Editing an antibody Fv against acyl carrier protein

The binder covers a glutamate-rich stretch of acyl carrier protein, where a helix runs into a loop, along with neighbouring residues from both ends of the chain. The structures here are predictions, and every statement about binding is drawn from them without any measurement.

Target sequence: MDIFEKVKQIIVDQLGVDEEEVTMETSFEDLNADSLDIVELIMALEEEFELEIPDEDAEKITTVADAVEYIKNRV

Starting Fv: VH: EVQLVESGGGLVQPGGSLRLSCAASGFTLSDKSIHWVRQAPGKGLEWVARINTNLDIINYADSVKGRFTISADTSKNTAYLQMNSLRAEDTAVYYCARGNFGRGGRAFEYWGQGTLVTVSS VL: DIQMTQSPSSLSASVGDRVTITCRASQDTYSALAWYQQKPGKAPKLLIYSASRLQSGVPSRFSGSGSGTDFTLTISSLQPEDFATYYCQQSYFQPYTFGQGTKVEIK

Folding the sequences together gives this model.
Amino acid sequence: MDIFEKVKQIIVDQLGVDEEEVTMETSFEDLNADSLDIVELIMALEEEFELEIPDEDAEKITTVADAVEYIKNRV
Amino acid sequence: EVQLVESGGGLVQPGGSLRLSCAASGFTLSDKSIHWVRQAPGKGLEWVARINTNLDIINYADSVKGRFTISADTSKNTAYLQMNSLRAEDTAVYYCARGNFGRGGRAFEYWGQGTLVTVSS
Amino acid sequence: DIQMTQSPSSLSASVGDRVTITCRASQDTYSALAWYQQKPGKAPKLLIYSASRLQSGVPSRFSGSGSGTDFTLTISSLQPEDFATYYCQQSYFQPYTFGQGTKVEIK
């Protein structure tokens, strides 16, 4: 499974950004995500990867790499 | 709407083999994990195995690792549990289950009716 | 493995009683805790997920509480259809583990 590609597609779908804007180094702030966008993104990641992401962990997920590493260690 | 139907249970001797099926309807099986959970007569629930073909994930409980194989045929929307080297302690009703995951956790919202496996001489 | 210990193992109660069942995990489950009801010959039915969230279609007399390692299922006013066995389940760490069950019987 390519976790980055799945995360990228979710970000593209949720935030309406172009695929080329999403790299491992990209932050959600770079994509102009507000706090509601982040909550919805976390919910979409939980759904796709069948995870529970506690709020305290979600607060630490600020970049695409953060999301990918979080998921990789818990699937 | 969502339904899971188990089949393939029966009486088998120790050391024998049996294959259980879990036919899914109302959703695409490859989109969600399918779990097997068993319950020995008069006992509690024990998680057995998980498959998610979309995530390429298969997991087993230690008690069945090396003896049981979970699989899926997405063209038939069906999961399977191949049980080999069966032992008396494998006697149970076997349920297949699906979670409704998200912020709500990995709780099992959907269960089949169960199929009884009896391992006895 | 995470051990899930329910208390009590069984109880007798009357219609209208307030019933509480506890579940203790051997380590933090990060609120990935569910409660199920099971009647003889039937599959378990999900009541509560994420420790405190009521599943759709479940009567509001059922509630869940707790965090960390200690969780409680409460039935505020027991009804005739509530006589059953109840199980807690953690689903944060594999293997996903269930409590041993609590049988609620009519007095």
């Amino acid at each position: 499974m390519d976790i980055f590609e799945k995360v990228k597609q979710i970000i593209v779908d949720q935030l309406g950004v172009d695929e080329e804007e999403v790299t491992m180094e990209t932050s959600f702030e770079d994509l102009n995500a507000d706090s509601l966008d982040i909550v919805e993104l976390i919910m979409a990641l939980e759904e796709e990867f069948e995870l529970e992401i506690p709020d305290e962990d979600a607060e630490k997920i600020t970049t695409v790499a953060d999301a990918v590493e979080y998921i990789k260690n818990r699937v | 709407e969502v339904q899971l139907v188990e089949s393939g249970g029966g009486l088998v001797q120790p050391g024998g083999s049996l294959r259980l099926s879990c036919a899914a309807s109302g959703f695409t099986l490859s989109d969600k994990s399918i779990h097997w959970v068993r319950q020995a007569p008069g006992k509690g629930l024990e998680w057995v195995a998980r498959i998610n073909t979309n995530l390429d994930i298969i997991n087993y409980a230690d008690s069945v690792k090396g003896r049981f194989t979970i699989s899926a045929d997405t063209s038939k929307n069906t999961a399977y549990l191949q049980m080999n080297s069966l032992r008396a302690e494998d006697t149970a009703v076997y349920y297949c289950a699906r979670g409704n995951f998200g912020r709500g956790g990995r709780a099992f919202e959907y269960w089949g009716q169960g199929t009884l496996v009896t391992v006895s001489s | 493995d995470i051990q899930m210990t329910q208390s009590p193992s069984s109880l007798s109660a009357s219609v209208g009683d307030r019933v509480t069942i506890t579940c203790r995990a051997s380590q933090d489950t990060y609120s990935a805790l569910a409660w199920y009801q099971q009647k003889p010959g039937k599959a378990p039915k999900l009541l509560i997920y994420s420790a405190s969230r009521l599943q759709s279609g479940v009567p509001s007399r059922f509630s869940g509480s707790g965090s960390g390692t200690d969780f409680t299922l409460t039935i505020s006013s027991l009804q005739p259809e509530d006589f059953a066995t109840y199980y807690c389940q953690q689903s944060y760490f594999q293997p996903y583990t269930f409590g041993q069950g609590t049988k609620v019987e009519i007095k």

Binder residues are marked VH or VL and numbered sequentially along each chain, not by an antibody scheme. Each mutant is made from and compared with the parent, the best design so far.

1. What does phenylalanine in place of VH Leu55 do? Prediction: the modelled interface deteriorates sharply. In the parent, this CDR-H2 leucine rests against target Met1, Lys6 and Phe49. The mutant cannot be placed reliably, perhaps because a rigid ring fits that patch less well than a branched aliphatic side chain.

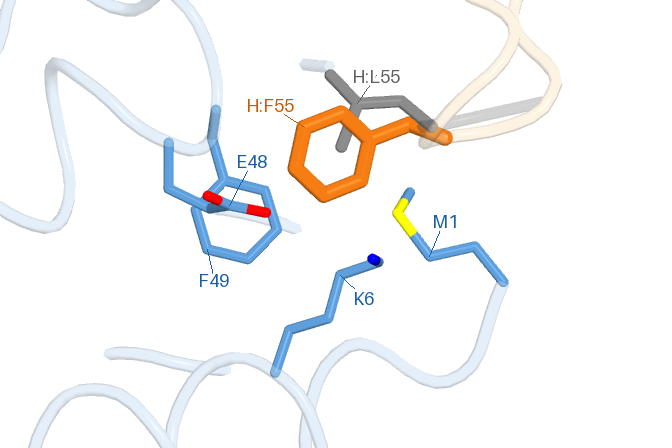
Phenylalanine (orange) in place of VH Leu55 (gray), overlaid on the parent's pose, with target Met1, Lys6, Glu48 and Phe49 in blue. In every panel, a dashed line is a polar contact in that particular model; some don't hold up in repeat predictions, and the text doesn't count them.

2. How does CDR-H3 respond to tyrosine in place of VH Arg103 and leucine in place of VH Arg106? Prediction: the pair is very damaging. Arg103 forms a salt bridge with target Glu46 and a hydrogen bond to the Ile53 backbone, while Arg106 bonds to the target's Glu50 backbone. No dependable pose remains. Losing positive charge beside an acidic surface may matter, but the edits cannot be judged separately.

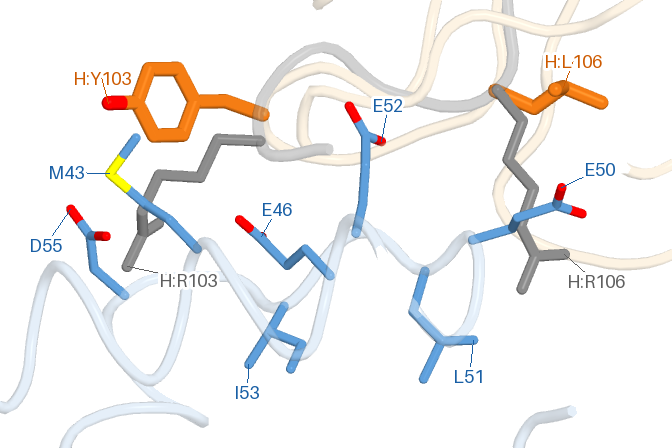
Tyrosine at VH 103 and leucine at VH 106, overlaid on the parent's pose near target Glu46, Glu50 and Ile53.

3. What follows from arginine in place of VH Gly105? Prediction: a large deterioration of the modelled interface. The CDR-H3 glycine only grazes target Glu52, and the mutant's placement is uncertain. Arginine complements the local charge, so the contacts offer no explanation; this parent's loop may not accommodate it.

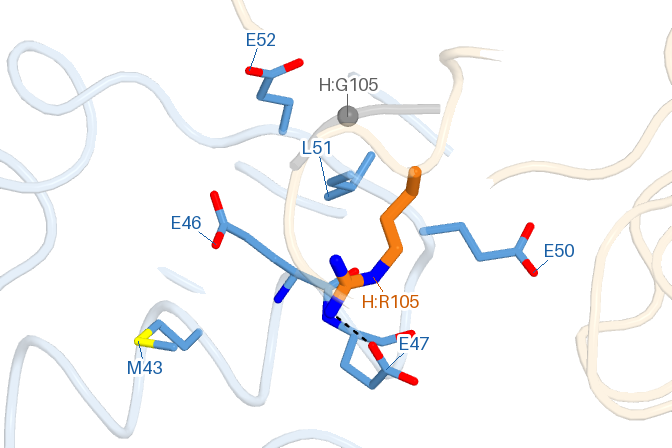
Arginine in place of VH Gly105, with target Glu46, Glu47, Glu50 and Glu52.

4. What about aspartate in place of VL Ser50? Prediction: the edit is highly damaging. This CDR-L2 serine hydrogen-bonds to target Glu52, and the mutant finds no convincing pose. A likely reason is that a hydrogen-bond donor gives way to a carboxylate that repels the glutamate.

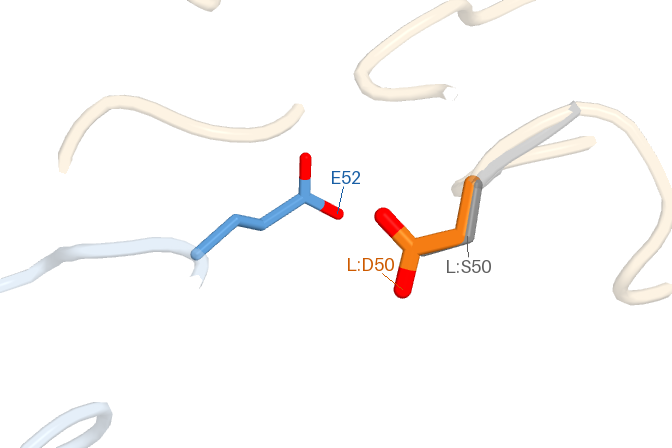
Aspartate in place of VL Ser50, overlaid on the parent's pose beside target Glu52.

5. How does tryptophan fare in place of VL Tyr30? Prediction: the modelled interface deteriorates greatly. The CDR-L1 tyrosine lies against target Pro54, whereas the mutant has no trustworthy position on the target. Aromatic rings often stack well on proline, but the indole may be too large here.

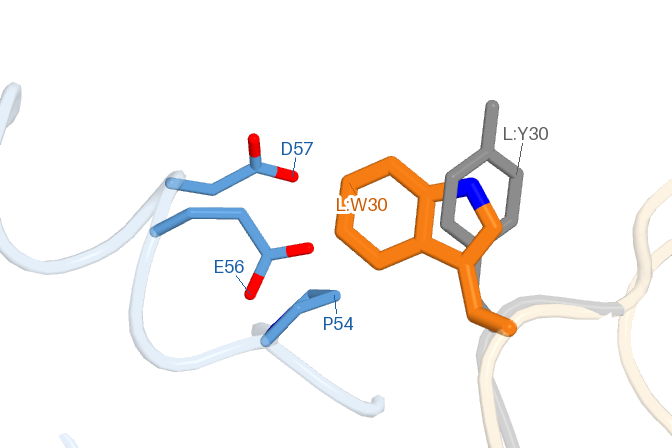
Tryptophan in place of VL Tyr30, overlaid on the parent's pose near target Pro54, Glu56 and Asp57.

6. What comes of tyrosine in place of VH Leu55 and tryptophan in place of VH Asp56? Prediction: together they are damaging. Leu55 covers target Met1, Lys6 and Phe49, while Asp56 just brushes Met1. The mutant's pose is unresolved. This fits a poor match for rings at VH 55, although tryptophan may contribute.

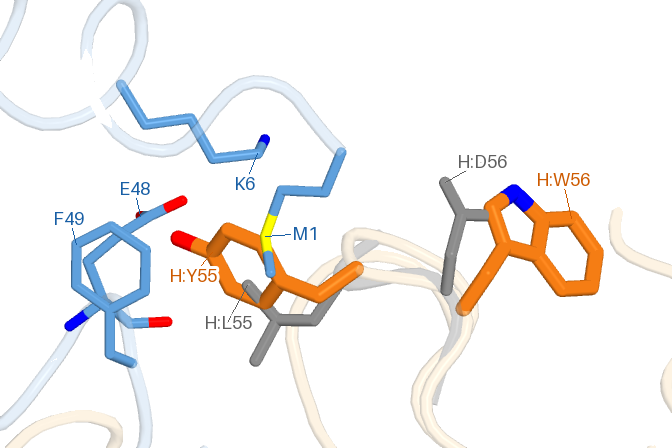
Tyrosine at VH 55 and tryptophan at VH 56, overlaid on the parent's pose near target Met1, Lys6 and Phe49.

7. What happens with leucine in place of VH Arg50 and proline in place of VH Leu55? Prediction: the modelled interface deteriorates severely. No reliable pose emerges. Leucine cannot reproduce the arginine's salt bridge to target Glu50, and proline constrains CDR-H2 while offering less reach toward target Phe49. Either could be responsible.

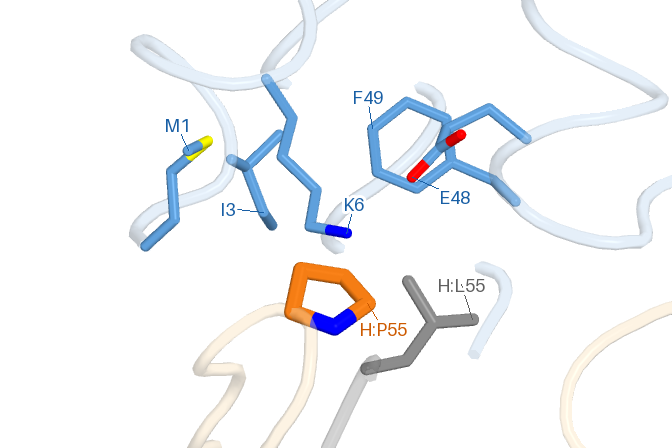
Proline in place of VH Leu55, with target Met1, Lys6, Glu48 and Phe49.

8. What is the effect of arginine in place of VH Ser33, phenylalanine in place of VH Ile57 and lysine in place of VH Arg103? Prediction: the combination is heavily damaging. In the parent, Ser33 of CDR-H1 hydrogen-bonds to target Glu50 through backbone and side chain, Ile57 touches target Val75, and Arg103 pairs with target Glu46. The mutant's placement is doubtful despite its added positive charge. Crowding is plausible, but no single edit can be blamed.

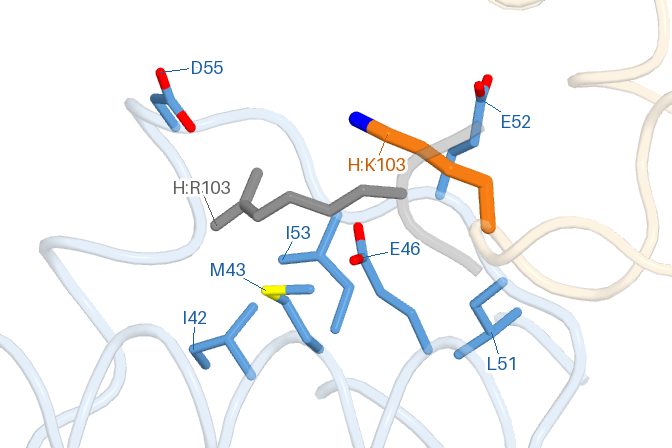
Lysine in place of VH Arg103, overlaid on the parent's pose near target Glu46, Ile53 and Asp55.

9. What does threonine in place of VH Arg106 bring? Prediction: the modelled interface improves greatly, and this mutant becomes the parent. The arginine's hydrogen bond to the target's Glu50 backbone goes, and threonine hardly reaches that residue. Elsewhere, VH Lys32 gains a salt bridge with target Glu50, VL Tyr30 meets target Glu56, and VL Tyr92 makes a backbone hydrogen bond with target Arg74. VH Asn54 loses its bond to target Glu48. The shorter side chain may let the surrounding loops settle better.

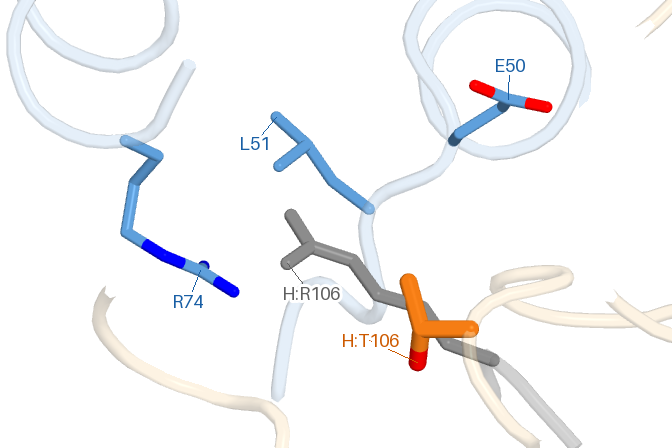
Threonine in place of VH Arg106, with target Glu50, Leu51 and Arg74.

10. How do glycine in place of VL Tyr30 and valine in place of VL Ala32 affect CDR-L1? Prediction: the pair is strongly advantageous, and both edits carry forward. Glycine gives up most of the tyrosine's contact with target Pro54 and Glu56. Valine packs against target Glu52 and Pro54, where alanine only skims Glu52. VL Tyr92 now reaches target Asp57 and VH Leu55 reaches target Glu48, while VH Arg103 loses its packing against target Glu46. Valine may take over covering the proline, though neither edit is tested alone.

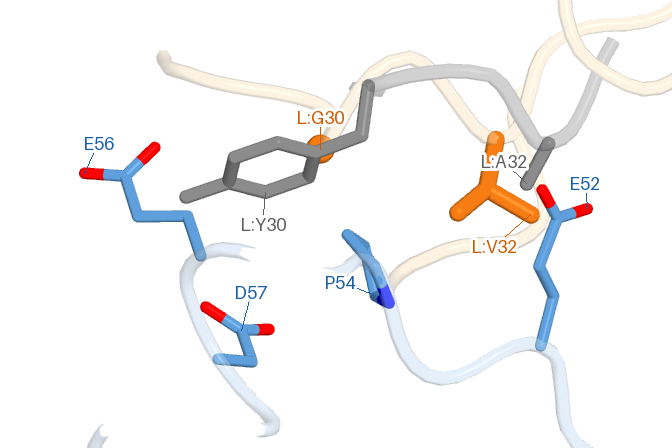
Glycine at VL 30 and valine at VL 32, with target Glu52, Pro54, Glu56 and Asp57.

11. What results from arginine in place of VH Gly105, leucine in place of VL Phe93 and phenylalanine in place of VL Gln94? Prediction: the modelled interface improves, and all three enter the parent. Where glycine has no stable contact, arginine lies along target Glu46, Glu50 and Leu51, forms salt bridges with Glu46 and Glu47, and bonds to the Leu51 backbone. In CDR-L3, Leu93 keeps the packing against target Arg74, and Phe94 covers target Arg74 and Val75, which glutamine scarcely meets. VH Asn59 gains a bond to the target's Val75 backbone, and VH Thr106 engages target Leu51 and Glu52, though VL Tyr92 loses its backbone bond with Arg74. The credit cannot be divided. The contrast with mutant 3 suggests that Arg105 depends on its surroundings, possibly the smaller neighbour at VH 106.

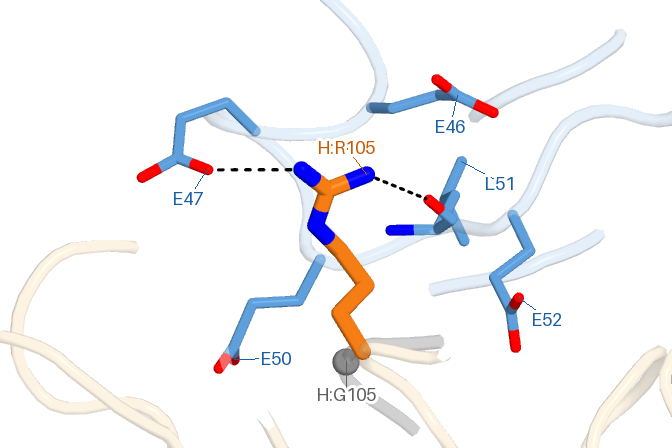
Arginine in place of VH Gly105, with target Glu46, Glu47, Glu50, Leu51 and Glu52.

12. What changes with valine in place of VH Ile57? Prediction: the edit is tolerated, with no clear difference, so the parent keeps isoleucine. Isoleucine spans target Met1 and Val75, while the shorter valine reaches only Val75. The Met1 contact seems to add little.

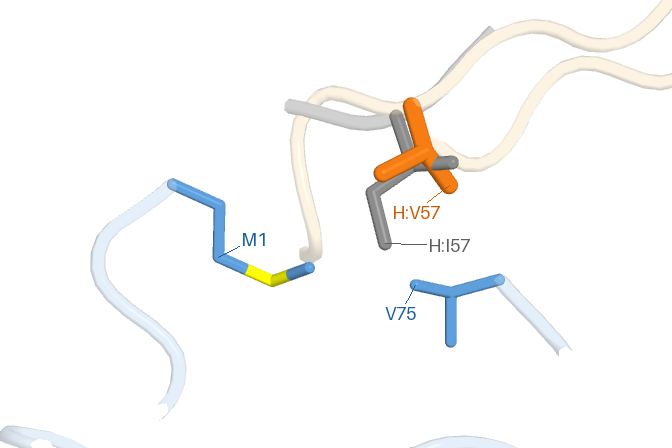
Valine in place of VH Ile57, with target Met1 and Val75.

13. How do arginine in place of VH Asp31 and glutamate in place of VH Leu55 perform? Prediction: the modelled interface deteriorates drastically. Either residue at VH 31 stays at the fringe of target Glu50. Glutamate keeps leucine's packing against target Lys6, Glu48 and Phe49 and adds a salt bridge to Lys6, but sits close to the like charge of Glu48. VH Asn59 loses its bond to target Val75, and packing goes between VH Thr106 and target Glu52 and between VL Phe94 and target Arg74. Repulsion may outweigh the new salt bridge, although the arginine's share is unknown.

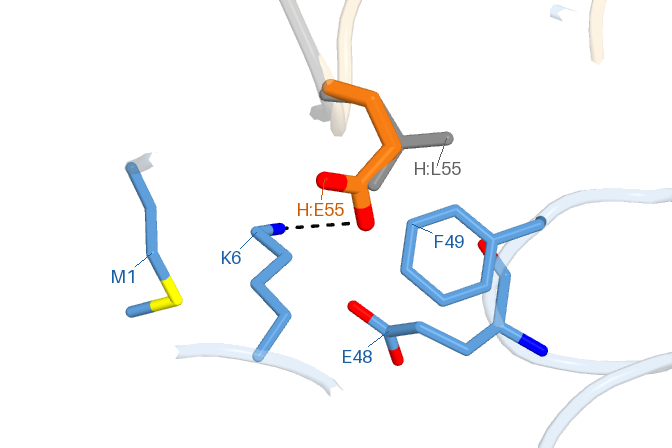
Glutamate in place of VH Leu55, with target Met1, Lys6, Glu48 and Phe49.

14. What does aspartate in place of VL Ser31 do? Prediction: it is severely damaging. Neither side chain holds a lasting contact with the target, yet the binder adopts a different pose. Direct contacts do not explain this; longer-range repulsion from the acidic surface is one possibility.

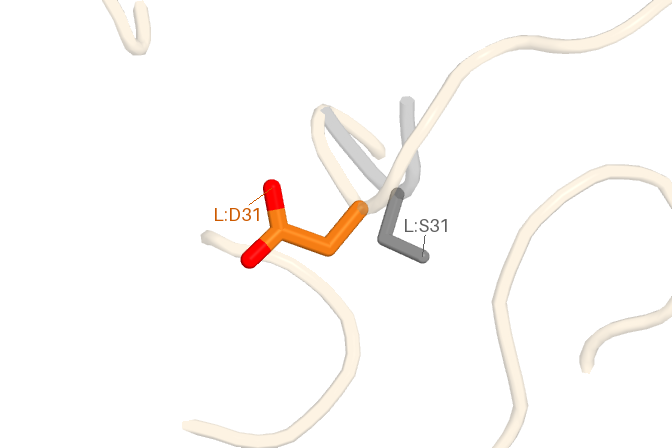
Aspartate in place of VL Ser31, with the parent overlaid on the mutant's pose and no target residue near enough to draw.

15. What follows from histidine in place of VH Ser33, asparagine in place of VH Gly104 and tyrosine in place of VH Ala107? Prediction: the modelled interface deteriorates steeply. Histidine packs against and hydrogen-bonds to target Glu50, but the serine's backbone bond disappears. The CDR-H3 edits lose faint contacts with target Glu52. VH Asn54 gains a bond to target Glu50 and VH Arg103 a salt bridge to target Glu46. However, VH Lys32 and Arg50 lose their salt bridges to Glu50, and VH Leu55 leaves target Lys6. The larger residues may together disturb the network around Glu50.

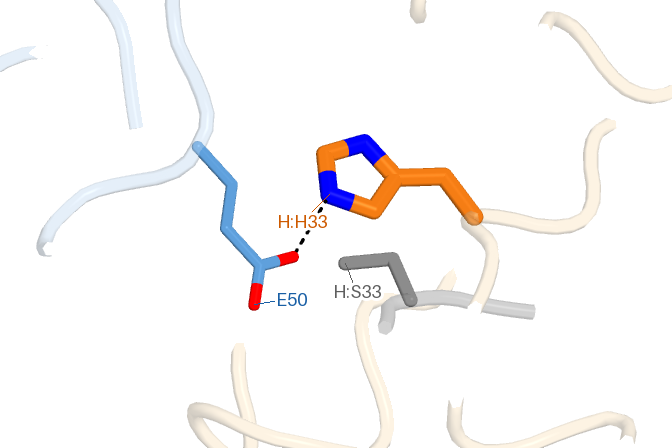
Histidine in place of VH Ser33, with target Glu50.

The best design overall is mutant 11, whose confidently modelled interface is predicted to be far better than the starting one. It carries VH Arg105 and Thr106, and VL Gly30, Val32, Leu93 and Phe94.

Final Fv: VH: EVQLVESGGGLVQPGGSLRLSCAASGFTLSDKSIHWVRQAPGKGLEWVARINTNLDIINYADSVKGRFTISADTSKNTAYLQMNSLRAEDTAVYYCARGNFGRGRTAFEYWGQGTLVTVSS VL: DIQMTQSPSSLSASVGDRVTITCRASQDTGSVLAWYQQKPGKAPKLLIYSASRLQSGVPSRFSGSGSGTDFTLTISSLQPEDFATYYCQQSYLFPYTFGQGTKVEIK

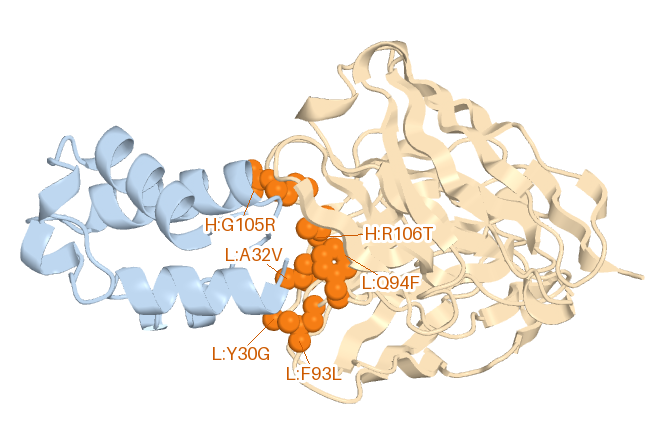
The final complex, with the target pale blue, the binder pale orange and the side chains that differ from the start as orange spheres.

What does this target want from a binder? The predictions favor surrounding target Glu50 with positive charges, VH Lys32 and Arg50, and small hydrogen-bonding residues, VH Ser33 and Asn52. Target Glu52 suits short hydroxyl side chains at VH 106 and VL 50. Target Glu46 and Glu47 pair with arginine at VH 105, though that is favored only alongside the other retained edits.

Around this polar centre, the models favor fitted hydrophobic packing: leucine at VH 55 against target Phe49, isoleucine or valine at VH 57 against target Val75, and valine at VL 32, with glycine at VL 30, against target Pro54. In CDR-L3, VL Tyr92 hydrogen-bonds to target Asp57 and Arg74, while VL Leu93 and Phe94 cover Arg74. The predictions argue against acidic residues at VL 31 and 50, tryptophan at VL 30 and replacing VH Leu55. Less certainly, they also disfavor enlarging VH Ser33 or giving up the salt bridges to target Glu50.